Nanobody designs against a YunC family protein

The nanobody covered a surface of the YunC family protein from Desulfonatronospira sp. where strands near the N-terminus lie beside a helical stretch, mixing hydrophobic and charged side chains. All structures here were predicted, and every statement about binding was computed from them rather than measured.

Target sequence: MEECGQVIIDGKTYRYVDFPTPRTKLLVIRGGKGILGCGYFNMSVAEKIDEALAIVRGVQSVEDMLEAEVRKVSPAARELGVTPGMTGRQAMQLMA

Starting nanobody: QVQLVESGGGLVQAGGSLRLSCAVSGRTSSLSRNGWFRQAPGKEREFVAGINWKSGVLYVADSAKGRFTISRDNAKNSVYLQMDSLKPEDTALYYCAARLKSSTSTSHGESGFDYWGQGTQVTVSS

Here is the predicted structure of the unmutated complex.
Amino acid sequence: MEECGQVIIDGKTYRYVDFPTPRTKLLVIRGGKGILGCGYFNMSVAEKIDEALAIVRGVQSVEDMLEAEVRKVSPAARELGVTPGMTGRQAMQLMA
Amino acid sequence: QVQLVESGGGLVQAGGSLRLSCAVSGRTSSLSRNGWFRQAPGKEREFVAGINWKSGVLYVADSAKGRFTISRDNAKNSVYLQMDSLKPEDTALYYCAARLKSSTSTSHGESGFDYWGQGTQVTVSS
């Protein structure tokens, strides 16, 4: 319950995971078309399976992810209009 | 100091609706997040829904998915929980909670909240 559930962002509902590790968090927000992931996510895997993935870093919460700058974008996410430098919130809107 | 006072609990038939209110008073500008928790007899208090003041992001536990809606009215310093499609398993004491801006916690659980109300009883009959 505490480590996953539903999050509503700009009127749209997403599933999230906020899993504490001994040193940090494993965080992801799932959209209908792709995912916004923390630095633990592997871009090479996303490319292989054609997953729409945008990666943000240095985040400790869903709110941090939404404010953070997208650092890496998979080809599938790029086709949805996601680009490095946009905010996680902007990326989620495109992958909703 | 911050005070939280819940109201709106009561007895309702399964399938019915209730709206819980939480009046927030005191140094309300010091808060970053409000939440609703519930505790059924013999169970641990569990997170139901939360709202982050700055981002406007809402969180809802899986047990409440699609049925409960958290909202806030800044003019009235109030936080609400709209509960629809109620089930007997929703019977519990419902608590309003608040997190300070100064808190370093990012937890959605009890440890992430600094202030608590006394609770309002919700009873759902079959």
């Amino acid at each position: 319950m505490e480590e996953c559930g539903q999050v509503i962002i700009d009127g749209k509902t997403y599933r999230y995971v906020d899993f504490p590790t001994p040193r940090t968090k494993l965080l992801v927000i799932r959209g209908g078309k792709g995912i916004l992931g923390c630095g633990y996510f592997n871009m090479s895997v996303a490319e292989k399976i054609d997953e729409a993935l945008a990666i943000v870093r240095g985040v400790q919460s869903v709110e941090d992810m939404l404010e953070a700058e997208v650092r890496k974008v998979s080809p599938a996410a790029r086709e949805l209009g996601v680009t490095p430098g946009m905010t996680g919130r902007q990326a989620m809107q495109l992958m909703a | 100091q911050v005070q939280l006072v819940e109201s709106g609990g009561g007895l309702v038939q399964a399938g019915g609706s209730l709206r819980l209110s939480c009046a927030v008073s005191g140094r309300t500008s010091s808060l970053s997040r409000n939440g609703w928790f519930r505790q059924a007899p013999g169970k641990e208090r569990e997170f139901v829904a939360g709202i982050n003041w700055k981002s406007g992001v809402l969180y809802v536990a899986d047990s409440a998915k699609g049925r409960f809606t958290i909202s806030r009215d800044n003019a009235k310093n109030s936080v609400y929980l709209q509960m629809d499609s109620l089930k007997p398993e929703d019977t519990a004491l419902y608590y309003c909670a608040a997190r300070l801006k100064s808190s370093t916690s990012t937890s959605h659980g009890e440890s992430g909240f600094d202030y608590w109300g006394q609770g309002t009883q919700v009873t759902v009959s079959s």

Numbering runs sequentially along each chain, without an antibody scheme. At the start, binder L58 and V60 made backbone hydrogen bonds with target I8 and Q6. In CDR2, Y59 lay against target V7, Y16, V62 and E63 and hydrogen-bonded to E63, while T106 and H108 of CDR3 met the target around K25 and E2. All swaps were in the binder, and each design was built on and compared with the incumbent, the best design so far.

The first design combined L58I, S102T and H108L, and was predicted to bind worse. I58 held target I8 as leucine had, and position 102 remained off the interface. L108 kept the histidine's contact with target E2 but not Y16, and binder D62 lost its hydrogen bond to target Q6. No single swap could be blamed.

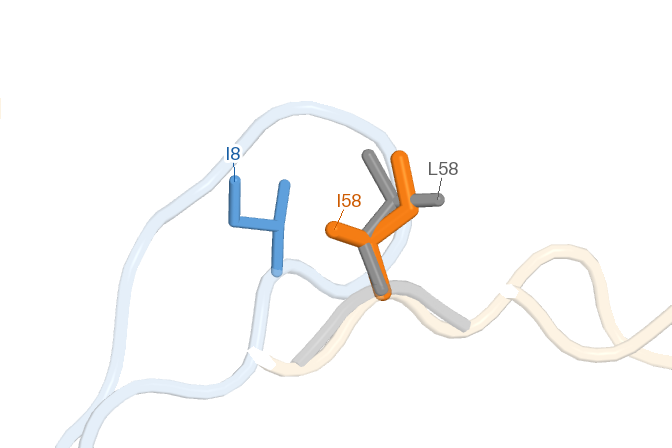
L58I beside target I8, with the old side chain gray, the new one orange and the target blue. Only one of the repeated predictions is pictured each time, with dashes for its possible hydrogen bonds; only those that persist from model to model count as bonds in the text.

With S55I, V57I and H108L, predicted binding was improved. I55 kept the backbone hydrogen bond to target R89 and added packing against E63 and E67. Where valine had met only target I9, I57 also reached V7, E63 and L66. L108 retained target E2 and Y16, and binder R33 gained a salt bridge to target E63. The larger hydrophobic side chains probably filled space between strand and helix, though no swap was isolated. This became the incumbent.

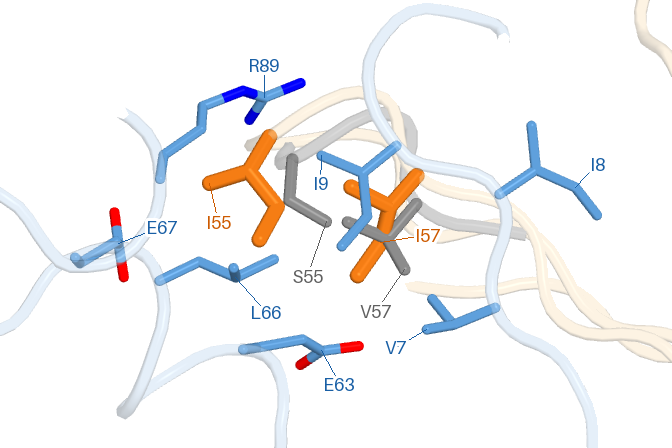
V57I and S55I among target V7, I9, E63, L66, E67 and R89.

L58D, Y59H and G109K together were computed to be strongly unfavorable. The complex could not be modelled reliably, leaving the new contacts unknown. Replacing the leucine on target I8 and the tyrosine against target V7, Y16 and V62 plausibly removed useful nonpolar surface.

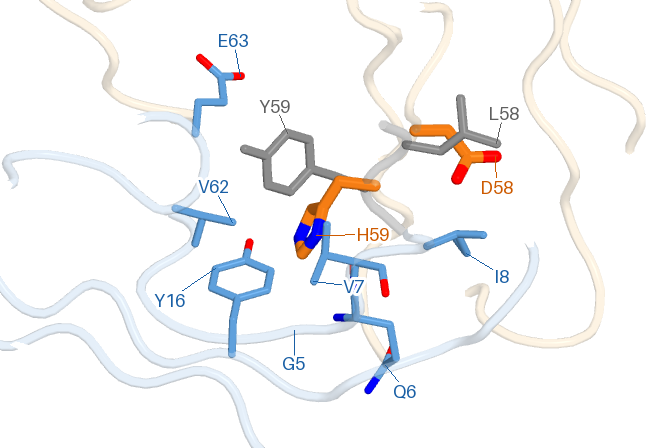
Y59H and L58D laid onto the earlier pose, near target V7, I8, Y16, V62 and E63.

A design carrying R33K, L58F and S107L was expected to hurt binding. K33 preserved the salt bridge to target E63, F58 preserved the contacts with target I8, and position 107 still had no stable partner. The losses lay elsewhere: binder I55 left target E67, and binder T106 gave up its hydrogen bond to target K25.

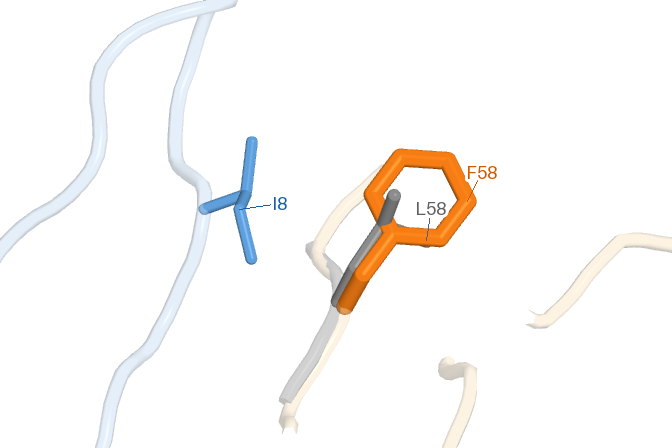
L58F next to target I8.

Swapping in K54R, I57K, Y59F and S107G greatly reduced predicted binding, and no dependable pose emerged. Lysine would have brought a charge among target V7, I9 and L66, while phenylalanine lacked the hydroxyl for bonding to target E63. Either could have contributed.

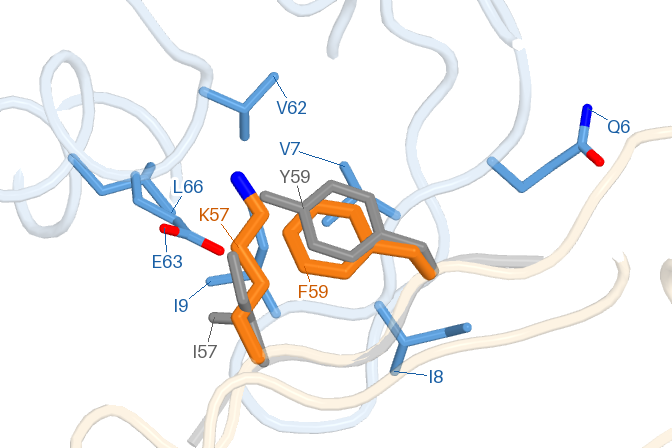
I57K and Y59F laid onto the earlier pose, with target V7, I9, V62, E63 and L66.

R33Q alone was computed to be favorable and was carried forward. The arginine's salt bridge to target E63 gave way to a glancing contact from glutamine, and binder T106 gained packing on target S61. The bridge was apparently dispensable, although the contacts did not clearly explain the gain.

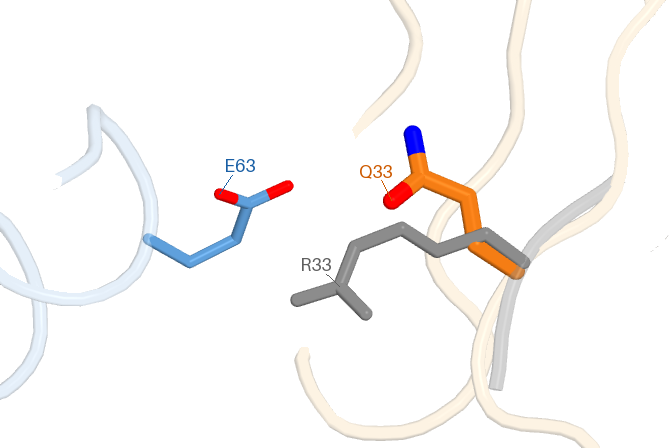
R33Q beside target E63.

The single swap Y59W was predicted to bind far worse. Tryptophan still lay against target V7, Y16, V62 and E63, but the hydrogen bond to E63 disappeared. Binder N52 and I55 also lost packing on target E63 and L66, respectively, suggesting that the larger ring disturbed its neighbors as well as removing a polar anchor.

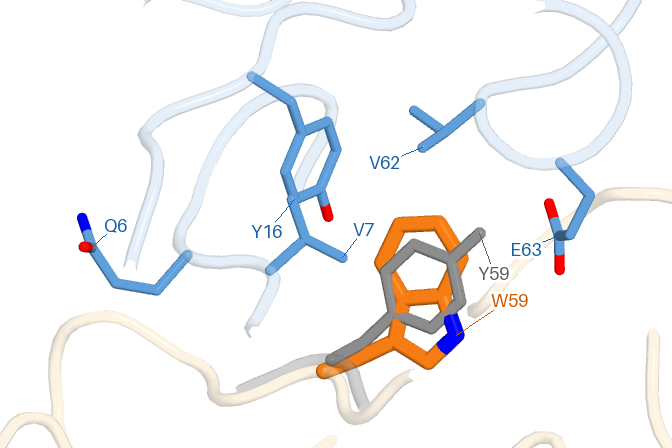
Y59W among target V7, Y16, V62 and E63.

G56D, Y59D, S107Q and L108H were expected to hurt severely. Without a trustworthy model of the complex, the cause could only be inferred. Aspartate at 59 removed the aromatic ring and would have placed a negative charge near target E63, whereas the other replaced residues had only brushed the target.

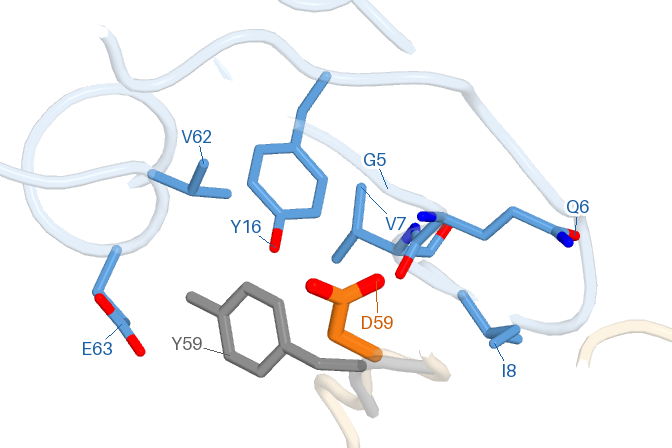
Y59D laid onto the earlier pose, near target V7, Y16, V62 and E63.

After G109P, predicted binding was reduced. Glycine had grazed target E2, and proline grazed M1 instead. More tellingly, binder T106 lost its hydrogen bonds to target K25 and the Q60 backbone, so proline's restricted backbone may have reshaped this part of CDR3.

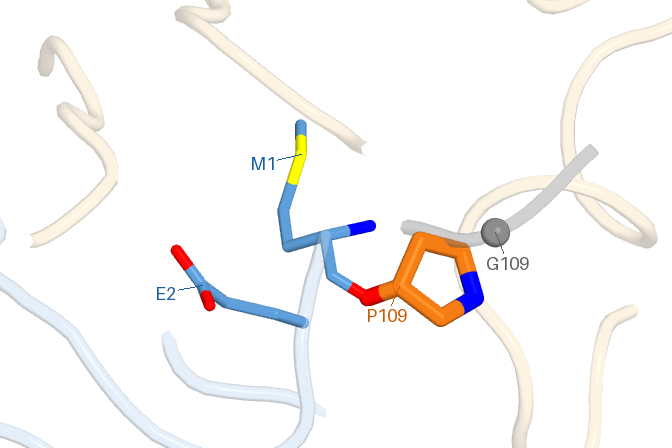
G109P beside target M1 and E2.

Y59L on its own was computed to be highly unfavorable. Leucine retained target V7 and Y16 on the strands but no longer reached V62 or E63 on the helix. Binder N52 also lost its hydrogen bond and packing with target E63, and a new salt bridge to that glutamate from binder R99 evidently did not compensate.

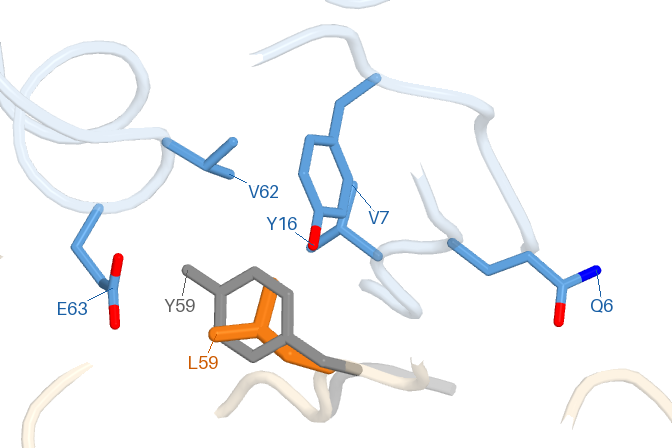
Y59L with target V7, Y16, V62 and E63.

The design with Q33L, W53V, K54I and I55T was predicted to bind much worse. The new residues at 33, 53 and 54 made no lasting contact. I55 had rested on target E63, L66 and E67 and bonded through the backbone to R89, whereas threonine only skimmed E63 and E67. Binder I57 also came off target V7 and I9, suggesting a wider loosening of CDR2.

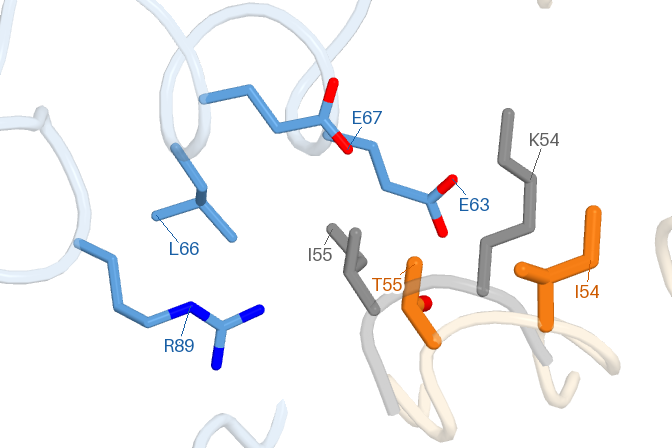
I55T and K54I near target E63, L66, E67 and R89.

I55N, made alone, sharply reduced predicted binding. Asparagine kept only faint contact with target E63 and R89, and binder I57 lost its packing on target V7, I9 and E63. Since asparagine is polar and not much smaller than isoleucine, hydrophobic character at 55 seemed to help seat the neighboring residues too.

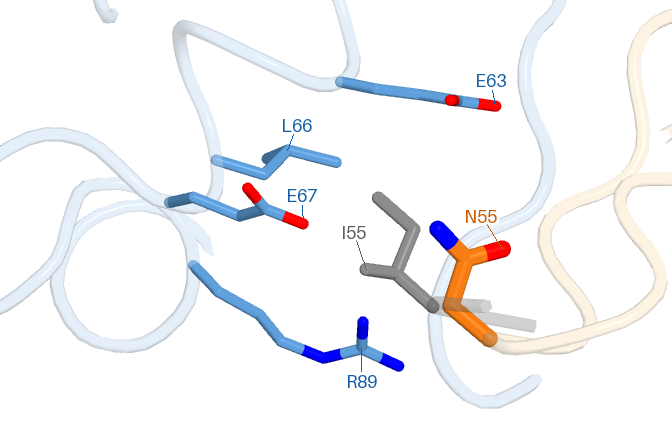
I55N near target E63, L66, E67 and R89.

S29D, W53V and L58K as a set were expected to hurt badly, and the binder could not be placed with confidence. Of the replaced residues, only L58 had steadily touched the target, at I8. The contacts did not reveal the cause.

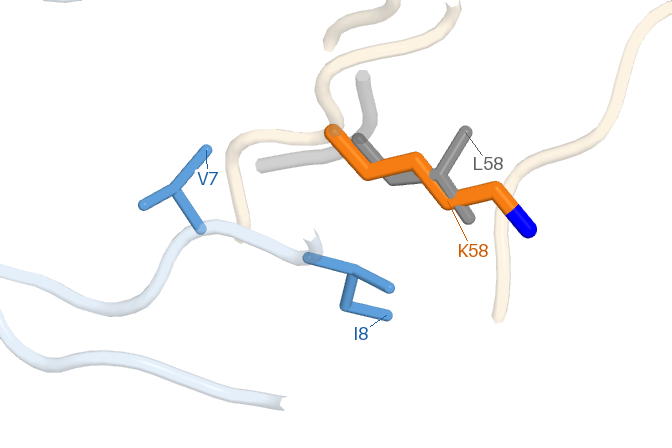
L58K beside target V7 and I8.

Combining W53V and L58K with T104K and S105N was expected to help, and this design became the incumbent. K58 kept leucine's backbone bond and packing with target I8, while the other swapped positions stayed off the interface. Binder I55 lost target E67 and its bond to R89, so the contacts did not explain the gain. W53V and L58K were evidently tolerable here, which cast suspicion on S29D in the previous design without isolating it.

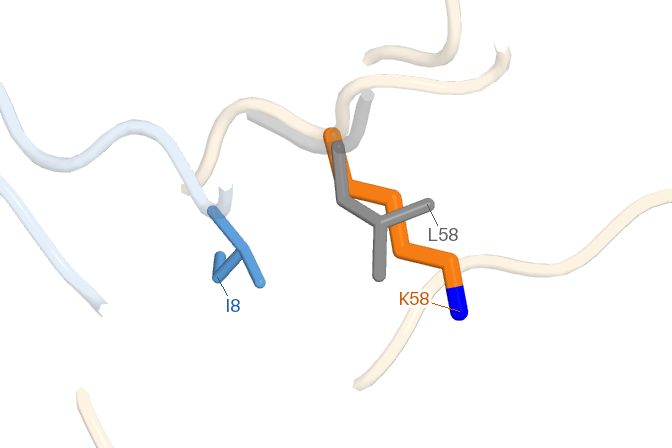
L58K against target I8.

N52R, I57L, L108A and G109I gave a design predicted to bind far worse, with no reliable pose. N52 had hydrogen-bonded to target E63, I57 had fitted among target V7, I9, V62, E63 and L66, and L108 had covered target E2 and Y16. Altered size or shape at any of these could have mattered.

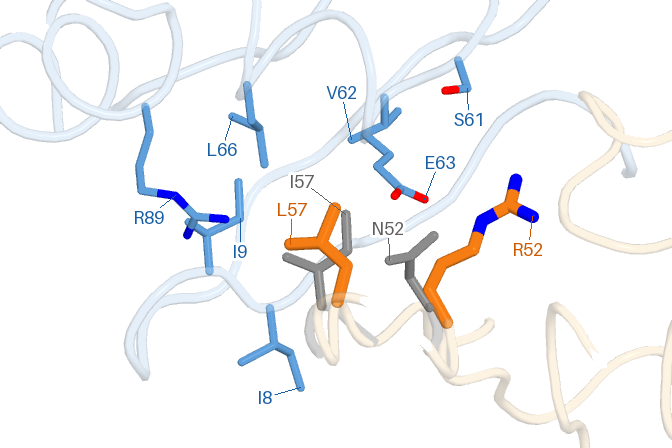
I57L and N52R with target I9, V62, E63 and L66.

For I57M, L108A and G109E, predicted binding was greatly reduced, and the binding geometry was uncertain. Flexible methionine may have fitted less well than branched isoleucine, alanine offered little to target Y16, and glutamate would have been close to acidic target E2. These effects could not be separated.

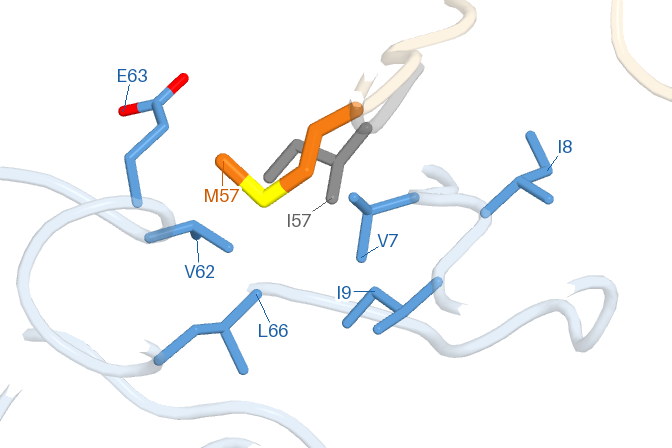
I57M laid onto the earlier pose, among target V7, I9, V62, E63 and L66.

Y59L, now made alone on the newer incumbent, was computed to be very unfavorable. This time no convincing complex was obtained. The intervening swaps had apparently not relieved the dependence on tyrosine's packing and its hydrogen bond to target E63.

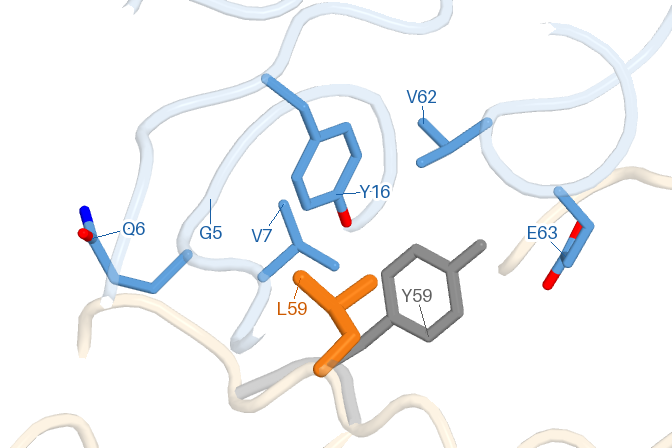
Y59L laid onto the earlier pose, near target V7, Y16, V62 and E63.

Together, I55T, I57V, L108F and G109S were expected to hurt greatly. T55 lost target E63 and L66, V57 retained only target I9, and F108 made just marginal contact with target E2 and Y16. Binder Y59 also left target Y16, and binder K54 lost a salt bridge to target E67. The smaller CDR2 side chains probably undid much of the hydrophobic fit.

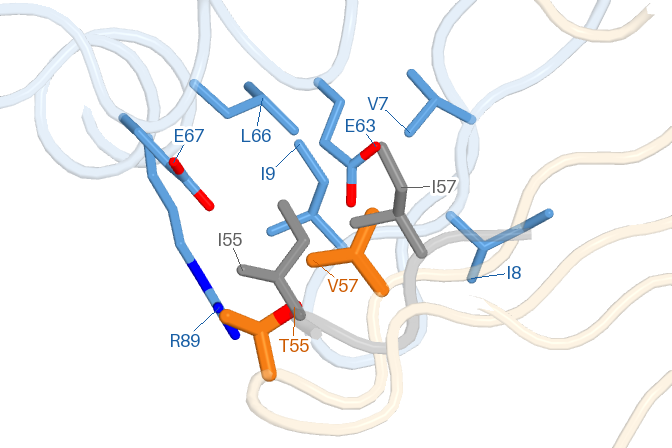
I57V and I55T among target V7, I9, E63, L66, E67 and R89.

A design with Q33Y, I55T, K58E and G109R was predicted to bind much worse. Y33 gained packing on target E63, E58 held on to target I8, and R109 formed a salt bridge with target D18 and touched P20, though it sat near the like-charged K25. Meanwhile T55 lost target E63 and L66, and binder K54 lost its bridge to target E67. The new contacts seemingly could not offset a weakened CDR2.

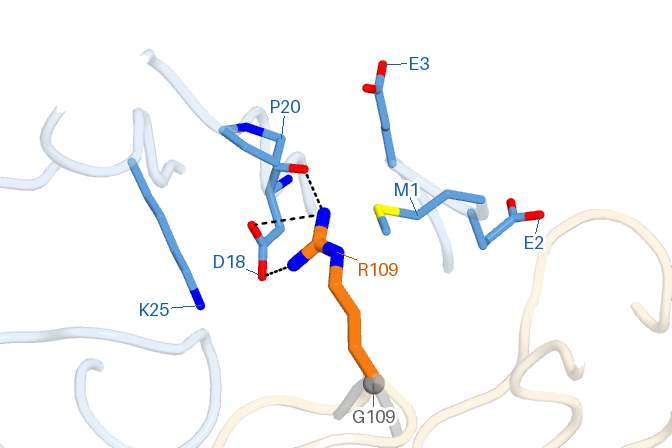
G109R with the old binder laid onto the new pose, near target E2, D18, P20 and K25.

The best design overall carried R33Q, W53V, S55I, V57I, L58K, T104K, S105N and H108L. It was predicted to bind far better than the starting nanobody, and its interface was modelled with confidence.

Final nanobody: QVQLVESGGGLVQAGGSLRLSCAVSGRTSSLSQNGWFRQAPGKEREFVAGINVKIGIKYVADSAKGRFTISRDNAKNSVYLQMDSLKPEDTALYYCAARLKSSKNTSLGESGFDYWGQGTQVTVSS

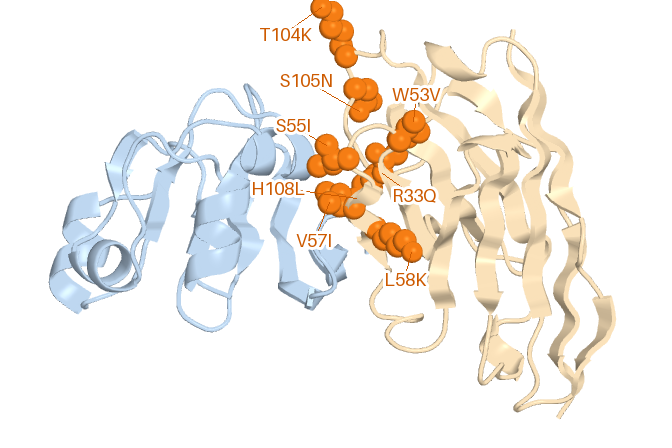
The whole final complex, with the target pale blue, the binder pale orange and side chains that differ from the start as orange spheres.

Above all, the predictions favored a CDR2 that filled the surface between target V7, I9 and Y16 on the strands and V62, E63 and L66 on the helix. Binder position 59 called for tyrosine, whose ring spanned this patch while its hydroxyl could bond to target E63; neither tryptophan nor leucine substituted. Position 55 favored hydrophobic isoleucine over small polar residues. Isoleucine was also preferred at 57, although its alternatives were only tried alongside other swaps.

Around that core, binder positions 58 and 60 paired through their backbones with target I8 and Q6, and either leucine or lysine served at 58. The favored interface also kept binder N52 bonded to target E63, binder K54 and D62 bridged to target E67 and R15, binder T106 bonded to target K25 and Q60, and binder L108 against target E2 and Y16. Glutamine was preferred to arginine at binder position 33. The predictions argued against proline at 109, against shrinking or charging the residues at 55, 57 and 59, and against trading their packing for extra salt bridges.